# A nanobody against an ArnR1-like winged helix-turn-helix protein

The binder covers a surface built around the target's strands and extending onto neighbouring loops and helices, where isoleucines lie among acidic and basic side chains. The target is an ArnR1-like winged helix-turn-helix domain-containing protein from a Candidatus Bathyarchaeota archaeon, and the binder is a 126-residue nanobody.

Target sequence: MRRGPKKGSKFCDLMETLKFLNMFRKKASNVYQLYHSSLHFDSKKIYRYLRYCLKAELLEIDHIEENKFLPAKYYRLTKKGQDLIALFNAANKKTLAPKQ

Starting nanobody: EVQLVESGGGLVQAGGSLRLFCAASGFTVRYYQMAWLRQAPGKRREWVADISVSGRISYADSVKDRFTISRDNAKNTVSLQMNSLKPEDTAIYFCARARPSGSYYNDYDDENYAYWGQGTQVTVSS

Here is the predicted structure of the unmutated complex.
Amino acid sequence: MRRGPKKGSKFCDLMETLKFLNMFRKKASNVYQLYHSSLHFDSKKIYRYLRYCLKAELLEIDHIEENKFLPAKYYRLTKKGQDLIALFNAANKKTLAPKQ
Amino acid sequence: EVQLVESGGGLVQAGGSLRLFCAASGFTVRYYQMAWLRQAPGKRREWVADISVSGRISYADSVKDRFTISRDNAKNTVSLQMNSLKPEDTAIYFCARARPSGSYYNDYDDENYAYWGQGTQVTVSS
């Protein structure tokens, strides 16, 4: 079984981080929106990546929804997070560049 | 309902200091990114400094190391301490609340803000 958990596979972790960050490209998002999105992460995985991205300064709090019994934190890409996504997108464009 | 009222502007000699205050009502400042912008005669409003919900602070290059933004959550206010003032700092200064992040197409600084006050004049004489 060669497809078991990969020890030291930072590329797979990078791809999941990029998938997670991509959810914030168009607008700030909260955990409820992420859970109900096409991301298909369970809540434990969402909080794990959220914690990582906040600590790595790839995400930050955009605002907190007021006047709710349980206020919801909305998160957004930082400049660093935007740059990371942009670097990946540039690499993909070169890969998909027209022949000729 | 949402209101921002700037104060503390005035006439000051070059090299002097001034502290601006922004009183917010109708919302809680600690829940939003807050900013100072300024508008010199004949120019568009430009971003000066901001403070995020988490307390992350950023400055425009032209004011870095001379200006300090701060937030007082108990008083629901934002302040801008301005030191080593130059004639080029002469402008109307506005306190603003950032628009929720949702667009990469906002090319002008003032388009990133949903609310601001009437501003306070700062005039720096040489």
């Amino acid at each position: 079984m060669r497809r078991g958990p990969k020890k030291g596979s930072k590329f797979c972790d990078l791809m999941e981080t990029l998938k997670f960050l991509n959810m914030f490209r168009k607008k700030a998002s909260n955990v409820y929106q992420l859970y109900h999105s096409s991301l298909h992460f369970d809540s434990k995985k969402i909080y794990r990546y959220l914690r990582y991205c906040l600590k790595a300064e790839l995400l930050e709090i955009d605002h907190i929804e007021e006047n709710k019994f349980l206020p919801a934190k909305y998160y957004r890409l930082t400049k660093k997070g935007q740059d990371l996504i942009a670097l990946f997108n540039a690499a993909n464009k070169k890969t998909l560049a027209p022949k000729q | 309902e949402v209101q921002l009222v700037e104060s503390g502007g005035g006439l000051v000699q070059a090299g002097g200091s001034l502290r601006l205050f922004c009183a917010a009502s109708g919302f809680t400042v600690r829940y939003y990114q807050m900013a100072w912008l300024r508008q010199a005669p004949g120019k568009r409003r430009e971003w000066v400094a901001d403070i995020s919900v988490s307390g992350r602070i950023s400055y425009a290059d032209s004011v870095k190391d001379r200006f300090t933004i701060s937030r007082d959550n108990a008083k629901n206010t934002v302040s801008l301490q301005m030191n080593s003032l130059k004639p080029e700092d002469t402008a109307i200064y506005f306190c603003a609340r950032a628009r929720p992040s949702g667009s990469y197409y906002n090319d002008y600084d003032d388009e990133n803000y949903a609310y601001w006050g009437q501003g306070t004049q700062v005039t720096v004489s040489s």

All structures and binding effects described here are computed, and none is measured. Residues are numbered sequentially along each chain, without an antibody numbering scheme.

At the start, the binder's CDR1 loop lies along target H63, I64 and E66 and reaches R76. CDR2 meets target E60, I61 and I64, while CDR3 runs from target D62 and H63 across to A28, R25 and Q82. Each trial makes one mutation in the running best, initially the starting design.

## CDR2 and its neighbours along the target strand

Trial 1 sets V to F at position 53 against the running best: predicted binding is far weaker. Binder V53, in CDR2, rests against the target's strand residues I61 and I64, a compact hydrophobic match. With phenylalanine, the binder has no dependable placement, possibly because the ring needs more room than the site offers.

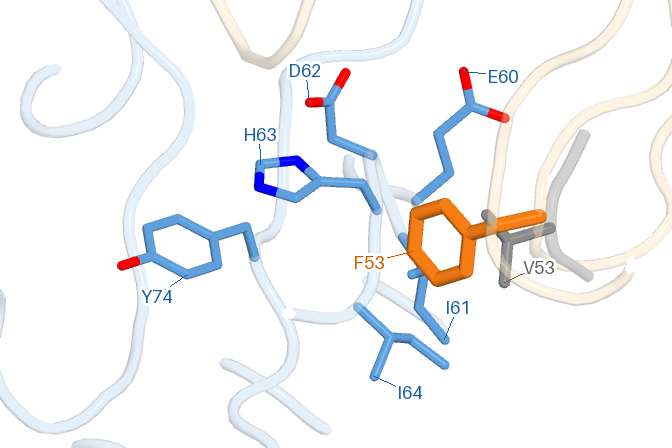
V to F at position 53, overlaid on the earlier pose, with the old side chain gray, the new one orange and target residues, including I61 and I64, blue. Each close-up shows one of several predicted models, with close polar atoms joined by dashes; the text follows the consensus of the predictions, so the two can differ.

In trial 2, V to Y at position 53 leaves the binder's predicted hold far looser than that of the running best. Tyrosine brings a ring and a polar hydroxyl to where valine meets the target isoleucines. Its contacts cannot be assigned reliably, but the resemblance to phenylalanine points to bulk as the problem.

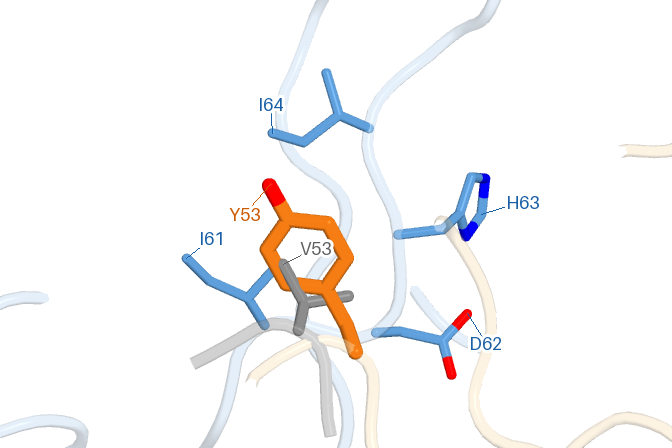
V to Y at position 53, beside target I61, D62, H63 and I64.

Owing to Y to V at position 31, the modelled complex weakens in trial 3. Binder Y31, in CDR1, forms a backbone-to-backbone hydrogen bond with target I64 and lies against I64 and E66. The valine variant's position is uncertain. Valine keeps the same backbone groups, so the loss may reflect the missing aromatic surface.

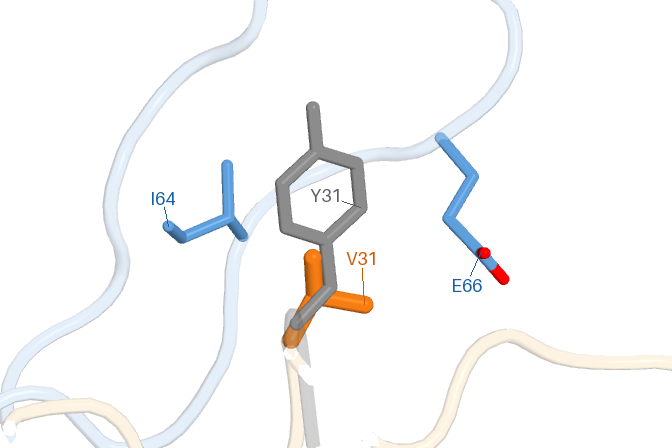
Y to V at position 31, beside target I64 and E66.

With P to Y at position 100 included in trial 4, the binder is expected to underperform the running best. Binder P100, in CDR3, sits against target H63, whereas the variant settles into no clear arrangement. Proline restricts the backbone, so replacing it may cost both a close fit and a useful loop shape.

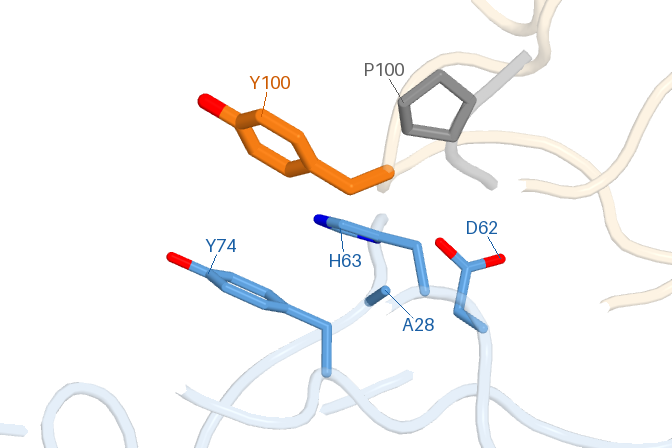
P to Y at position 100, with target A28, D62, H63 and Y74.

If we introduce V to W at position 53 in trial 5, we see far looser predicted binding. The largest aromatic side chain replaces the valine that meets target I61 and I64, and no trustworthy pose emerges. This again suggests limited room, and the starting design remains the running best.

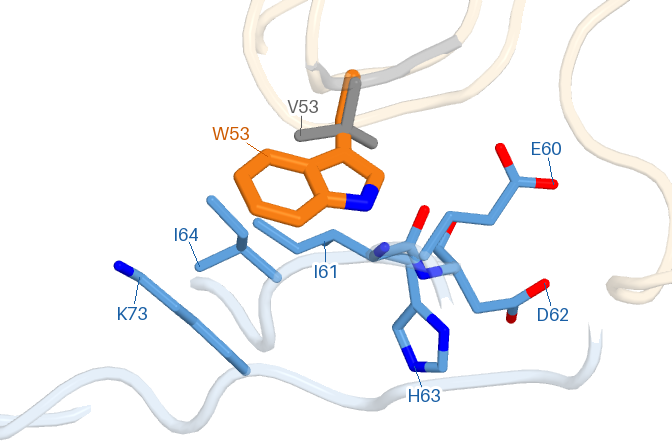
V to W at position 53, overlaid on the earlier pose, with target E60 through I64 and K73.

## CDR1 and the target loop at E66

Trial 6 sets T to K at position 28 against the running best: predicted binding is stronger. Binder T28 hydrogen-bonds to target E66 through its backbone and side chain. Lysine instead lies along that glutamate and forms a salt bridge, a plausible benefit of a long, positive side chain facing an acidic loop residue.

Elsewhere, binder G102 and Y104 gain backbone hydrogen bonds with target L77, and binder S103 meets target Q82. Binder Y32 stops packing against target E66, and binder S101 loses its backbone bond with target A28. The gain may therefore involve more than the salt bridge. K28 is carried forward.

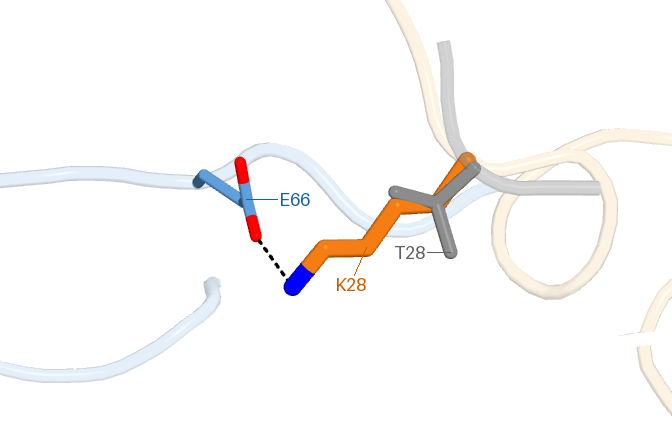
T to K at position 28, beside target E66.

In trial 7, Y to V at position 31 leaves the computed hold far looser than that of the new running best. Tyrosine's fit against target I64 and E66 again gives way to an uncertain pose. The nearby lysine evidently does not make the ring dispensable.

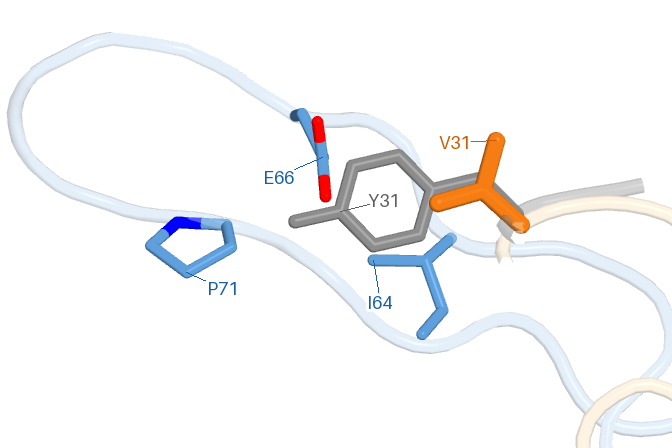
Y to V at position 31, with target I64, E66 and P71.

## CDR3 and CDR1 around target D62 and H63

Owing to S to L at position 101, the predicted complex weakens greatly in trial 8. Binder S101 hydrogen-bonds through its backbone to target D62. The leucine variant cannot be placed with confidence, but a larger, nonpolar side chain may hinder the loop's approach to this charged spot.

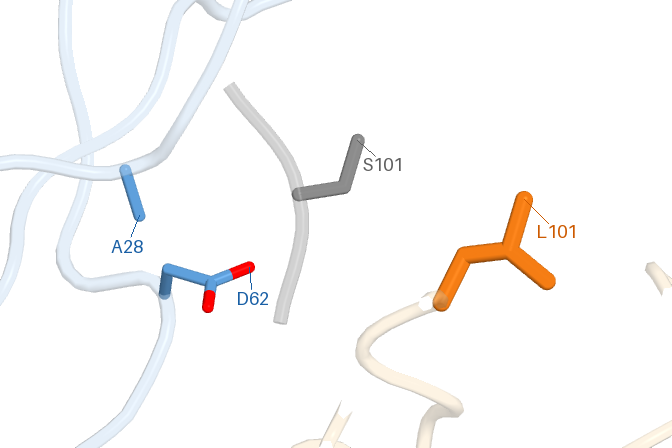
S to L at position 101, overlaid on the earlier pose, with target A28 and D62.

As long as it carries S to M at position 101, the trial 9 binder is expected to fall far short of the running best. No reliable arrangement replaces the one in which serine's backbone meets target D62. Methionine is unbranched and more flexible than leucine, so size or hydrophobicity seems a likelier obstacle than branching.

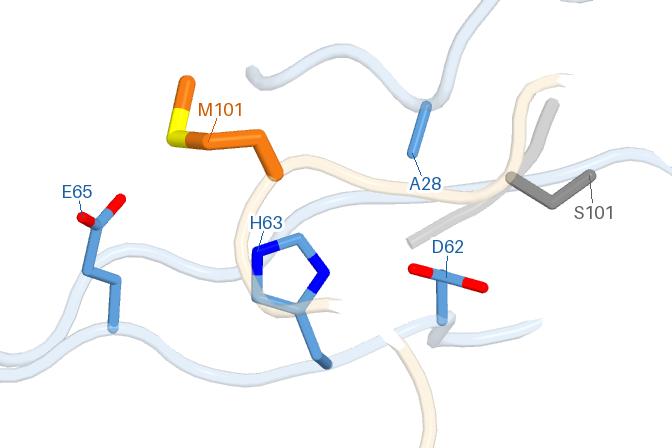
S to M at position 101, overlaid on the earlier pose, with target A28, D62, H63 and E65.

If we introduce Y to H at position 32 in trial 10, we see tighter predicted binding. Binder Y32, in CDR1, rests on target H63, while the smaller histidine only grazes H63 and I64. Binder S101 regains its backbone bond with target A28 and settles against target R76. Binder G102 and Y104 give up their bonds with target L77, and binder S103 leaves target Q82.

The local contacts do not explain the gain, although a smaller ring might let the loops seat more easily. H32 joins K28 in the running best.

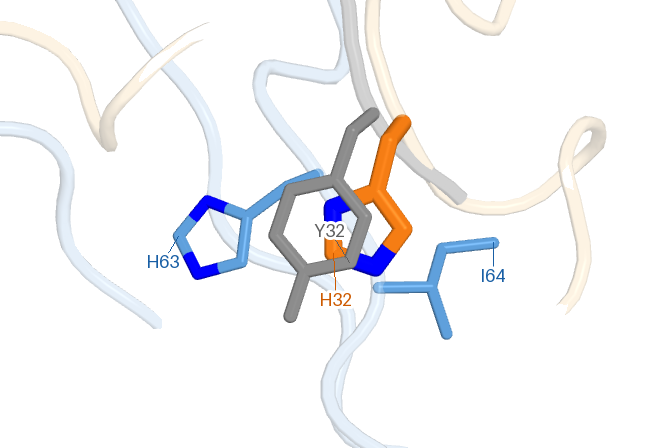
Y to H at position 32, beside target H63 and I64.

Trial 11 sets N to G at position 106 against the running best: computed binding is weaker. Neither residue at this CDR3 position keeps a lasting contact with the target, so the interface offers no direct explanation. Glycine may make the loop more mobile and costlier to order.

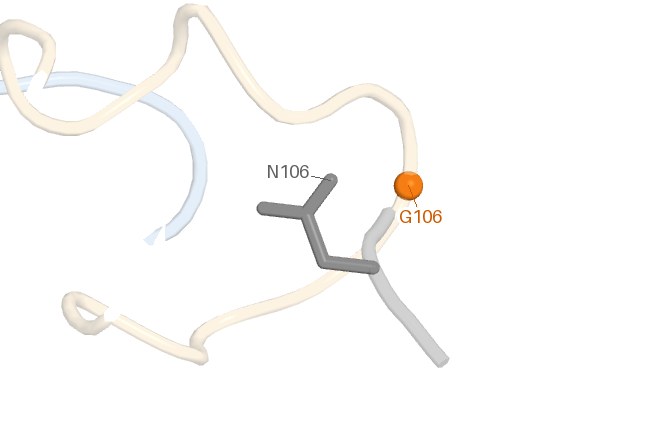
N to G at position 106, with the old binder overlaid on the new pose and no target residue near enough to draw.

## CDR2 at the target isoleucines

In trial 12, V to A at position 53 leaves the modelled grip far looser than that of the running best. Alanine still touches target I61 but loses I64, and the binder shifts on the target. Since both smaller and larger residues fare badly, the site appears to need something close to valine's size.

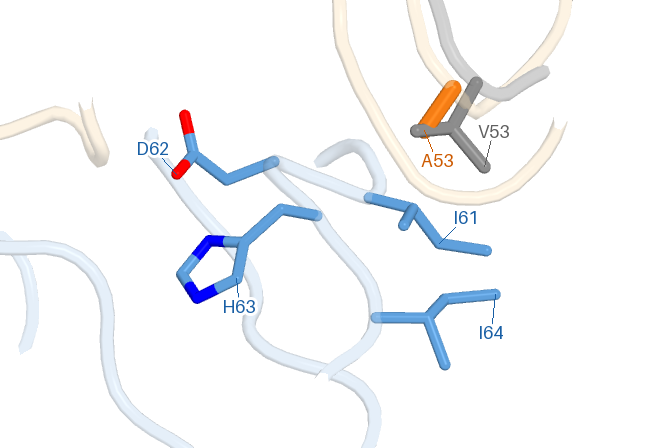
V to A at position 53, beside target I61 through I64.

Owing to V to Y at position 53, the computed complex weakens sharply in trial 13. Valine's packing against target I61 and I64 is again replaced by no well-defined pose. Having K28 and H32 in the binder does not seem to make room for a ring here.

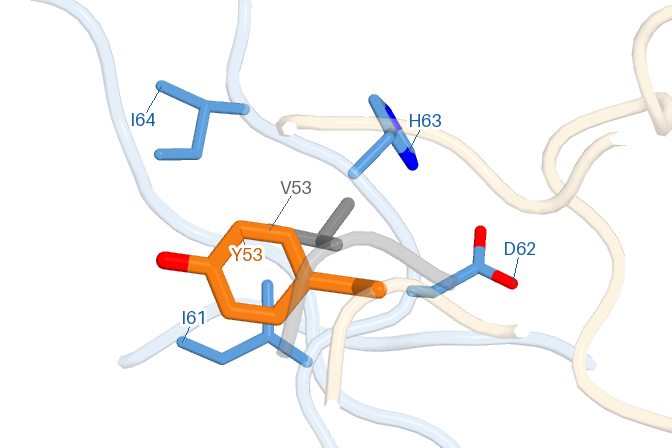
V to Y at position 53, with target I61, D62, H63 and I64.

## CDR1 and CDR3 around target R76

With Q to R at position 33 included in trial 14, the binder is predicted to outbind the running best. Binder Q33, in CDR1, hydrogen-bonds to target R76. Arginine lies against both D62 and R76 of the target and forms a salt bridge with D62. This brings like charges close together, but the neighbouring aspartate plausibly offsets their repulsion.

In CDR3, binder G102 recovers its backbone bond with target L77, and binder S103 gains hydrogen bonds to target R76 and the backbone of target R25. Binder S101 releases target A28 and R76. R33 is carried forward with K28 and H32.

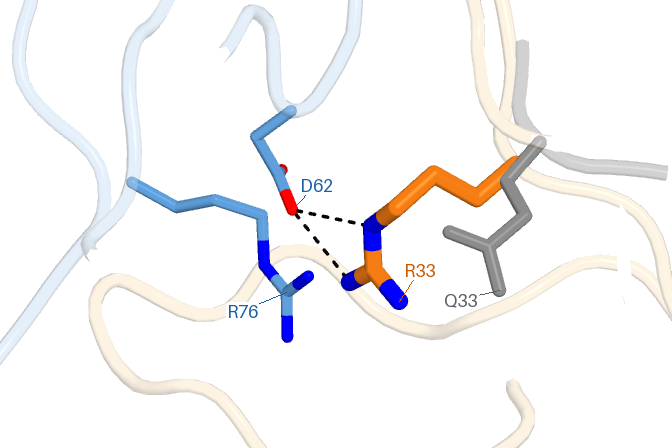
Q to R at position 33, beside target D62 and R76.

If we introduce P to Y at position 100 in trial 15, we see far looser computed binding. Proline sits against target H63, but tyrosine only brushes D62 and H63. Binder R33 loses its packing against target D62, binder S101 its bond to that aspartate, and binder S103 its bond to target R25. A new salt bridge from binder D107 to target R76 does not compensate. These scattered losses fit a role for proline in shaping CDR3.

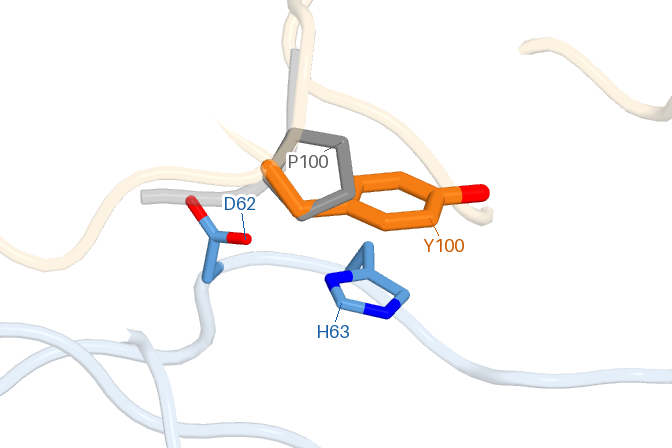
P to Y at position 100, beside target D62 and H63.

Trial 16 sets S to I at position 101 against the running best: predicted binding is far weaker. The backbone bond to target D62 disappears, and isoleucine merely skims target K27, A28, D62 and R76. Binder Y105 gains contact with target Q82 and a hydrogen bond to target D83, while binder S103 loses its bond to target R25. As with leucine and methionine, nonpolar bulk seems poorly suited here.

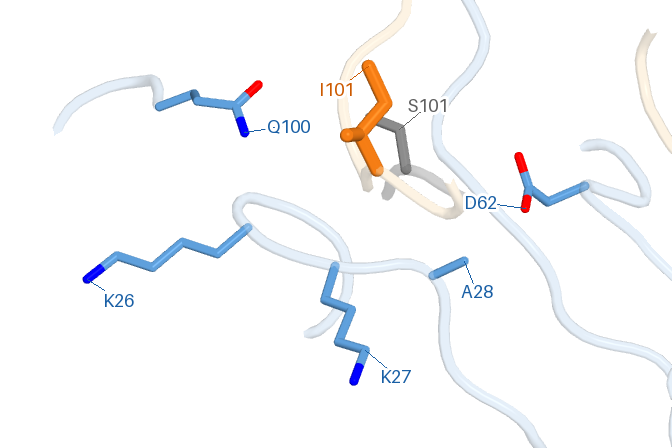
S to I at position 101, with target residues including K26, K27, A28 and D62.

In trial 17, S to E at position 103 leaves the predicted hold about as it is in the running best. Serine's bonds to target R25 and R76 are exchanged for packing and a backbone bond with target K26. Binder S101 gains hydrogen bonds with target A28, D62 and R76, while binder G102 loses its bond with target L77 and binder Y104 leaves target T78 and K79. The changes appear to cancel, and the mutation is not kept.

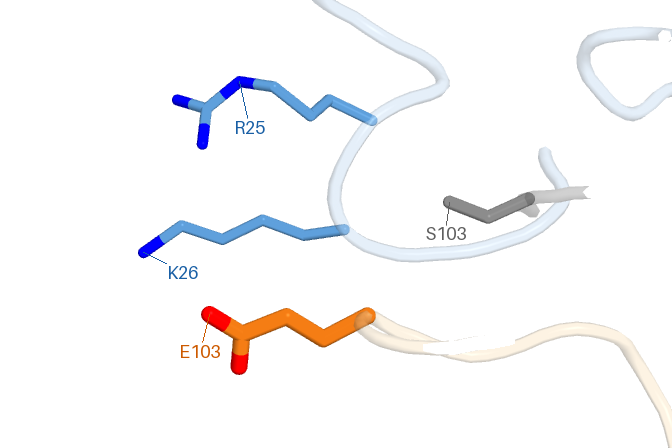
S to E at position 103, with the old binder overlaid on the new pose, beside target R25 and K26.

## The whole interface

The best design overall combines T to K at position 28, Y to H at position 32 and Q to R at position 33. It is predicted to bind far better than the start, with moderate confidence in the modelled interface.

Final nanobody: EVQLVESGGGLVQAGGSLRLFCAASGFKVRYHRMAWLRQAPGKRREWVADISVSGRISYADSVKDRFTISRDNAKNTVSLQMNSLKPEDTAIYFCARARPSGSYYNDYDDENYAYWGQGTQVTVSS

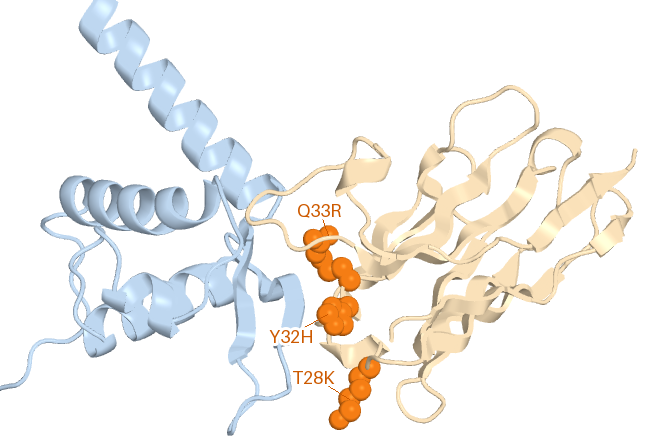
The whole final complex, with the target pale blue, the binder pale orange and side chains that differ from the start as orange spheres.

The predictions favor long, positive binder side chains facing the target's acids: K28 at target E66 and R33 at target D62. Binder R56 similarly pairs with target E60, though no trial tests it. Along the strand, they favor an aromatic binder Y31 over target I64, a compact V53 spanning target I61 and I64, and histidine over tyrosine at binder position 32.

In CDR3, they favor a rigid P100 against target H63, a small, polar S101, and asparagine over glycine at position 106. Binder G102 and Y104 extend the interface to target L77, T78, K79 and Q82, while binder position 103 accepts serine or glutamate. The binder mutations to avoid, on these predictions, are aromatics or alanine at 53, valine at 31, tyrosine at 100 and bulky hydrophobic residues at 101.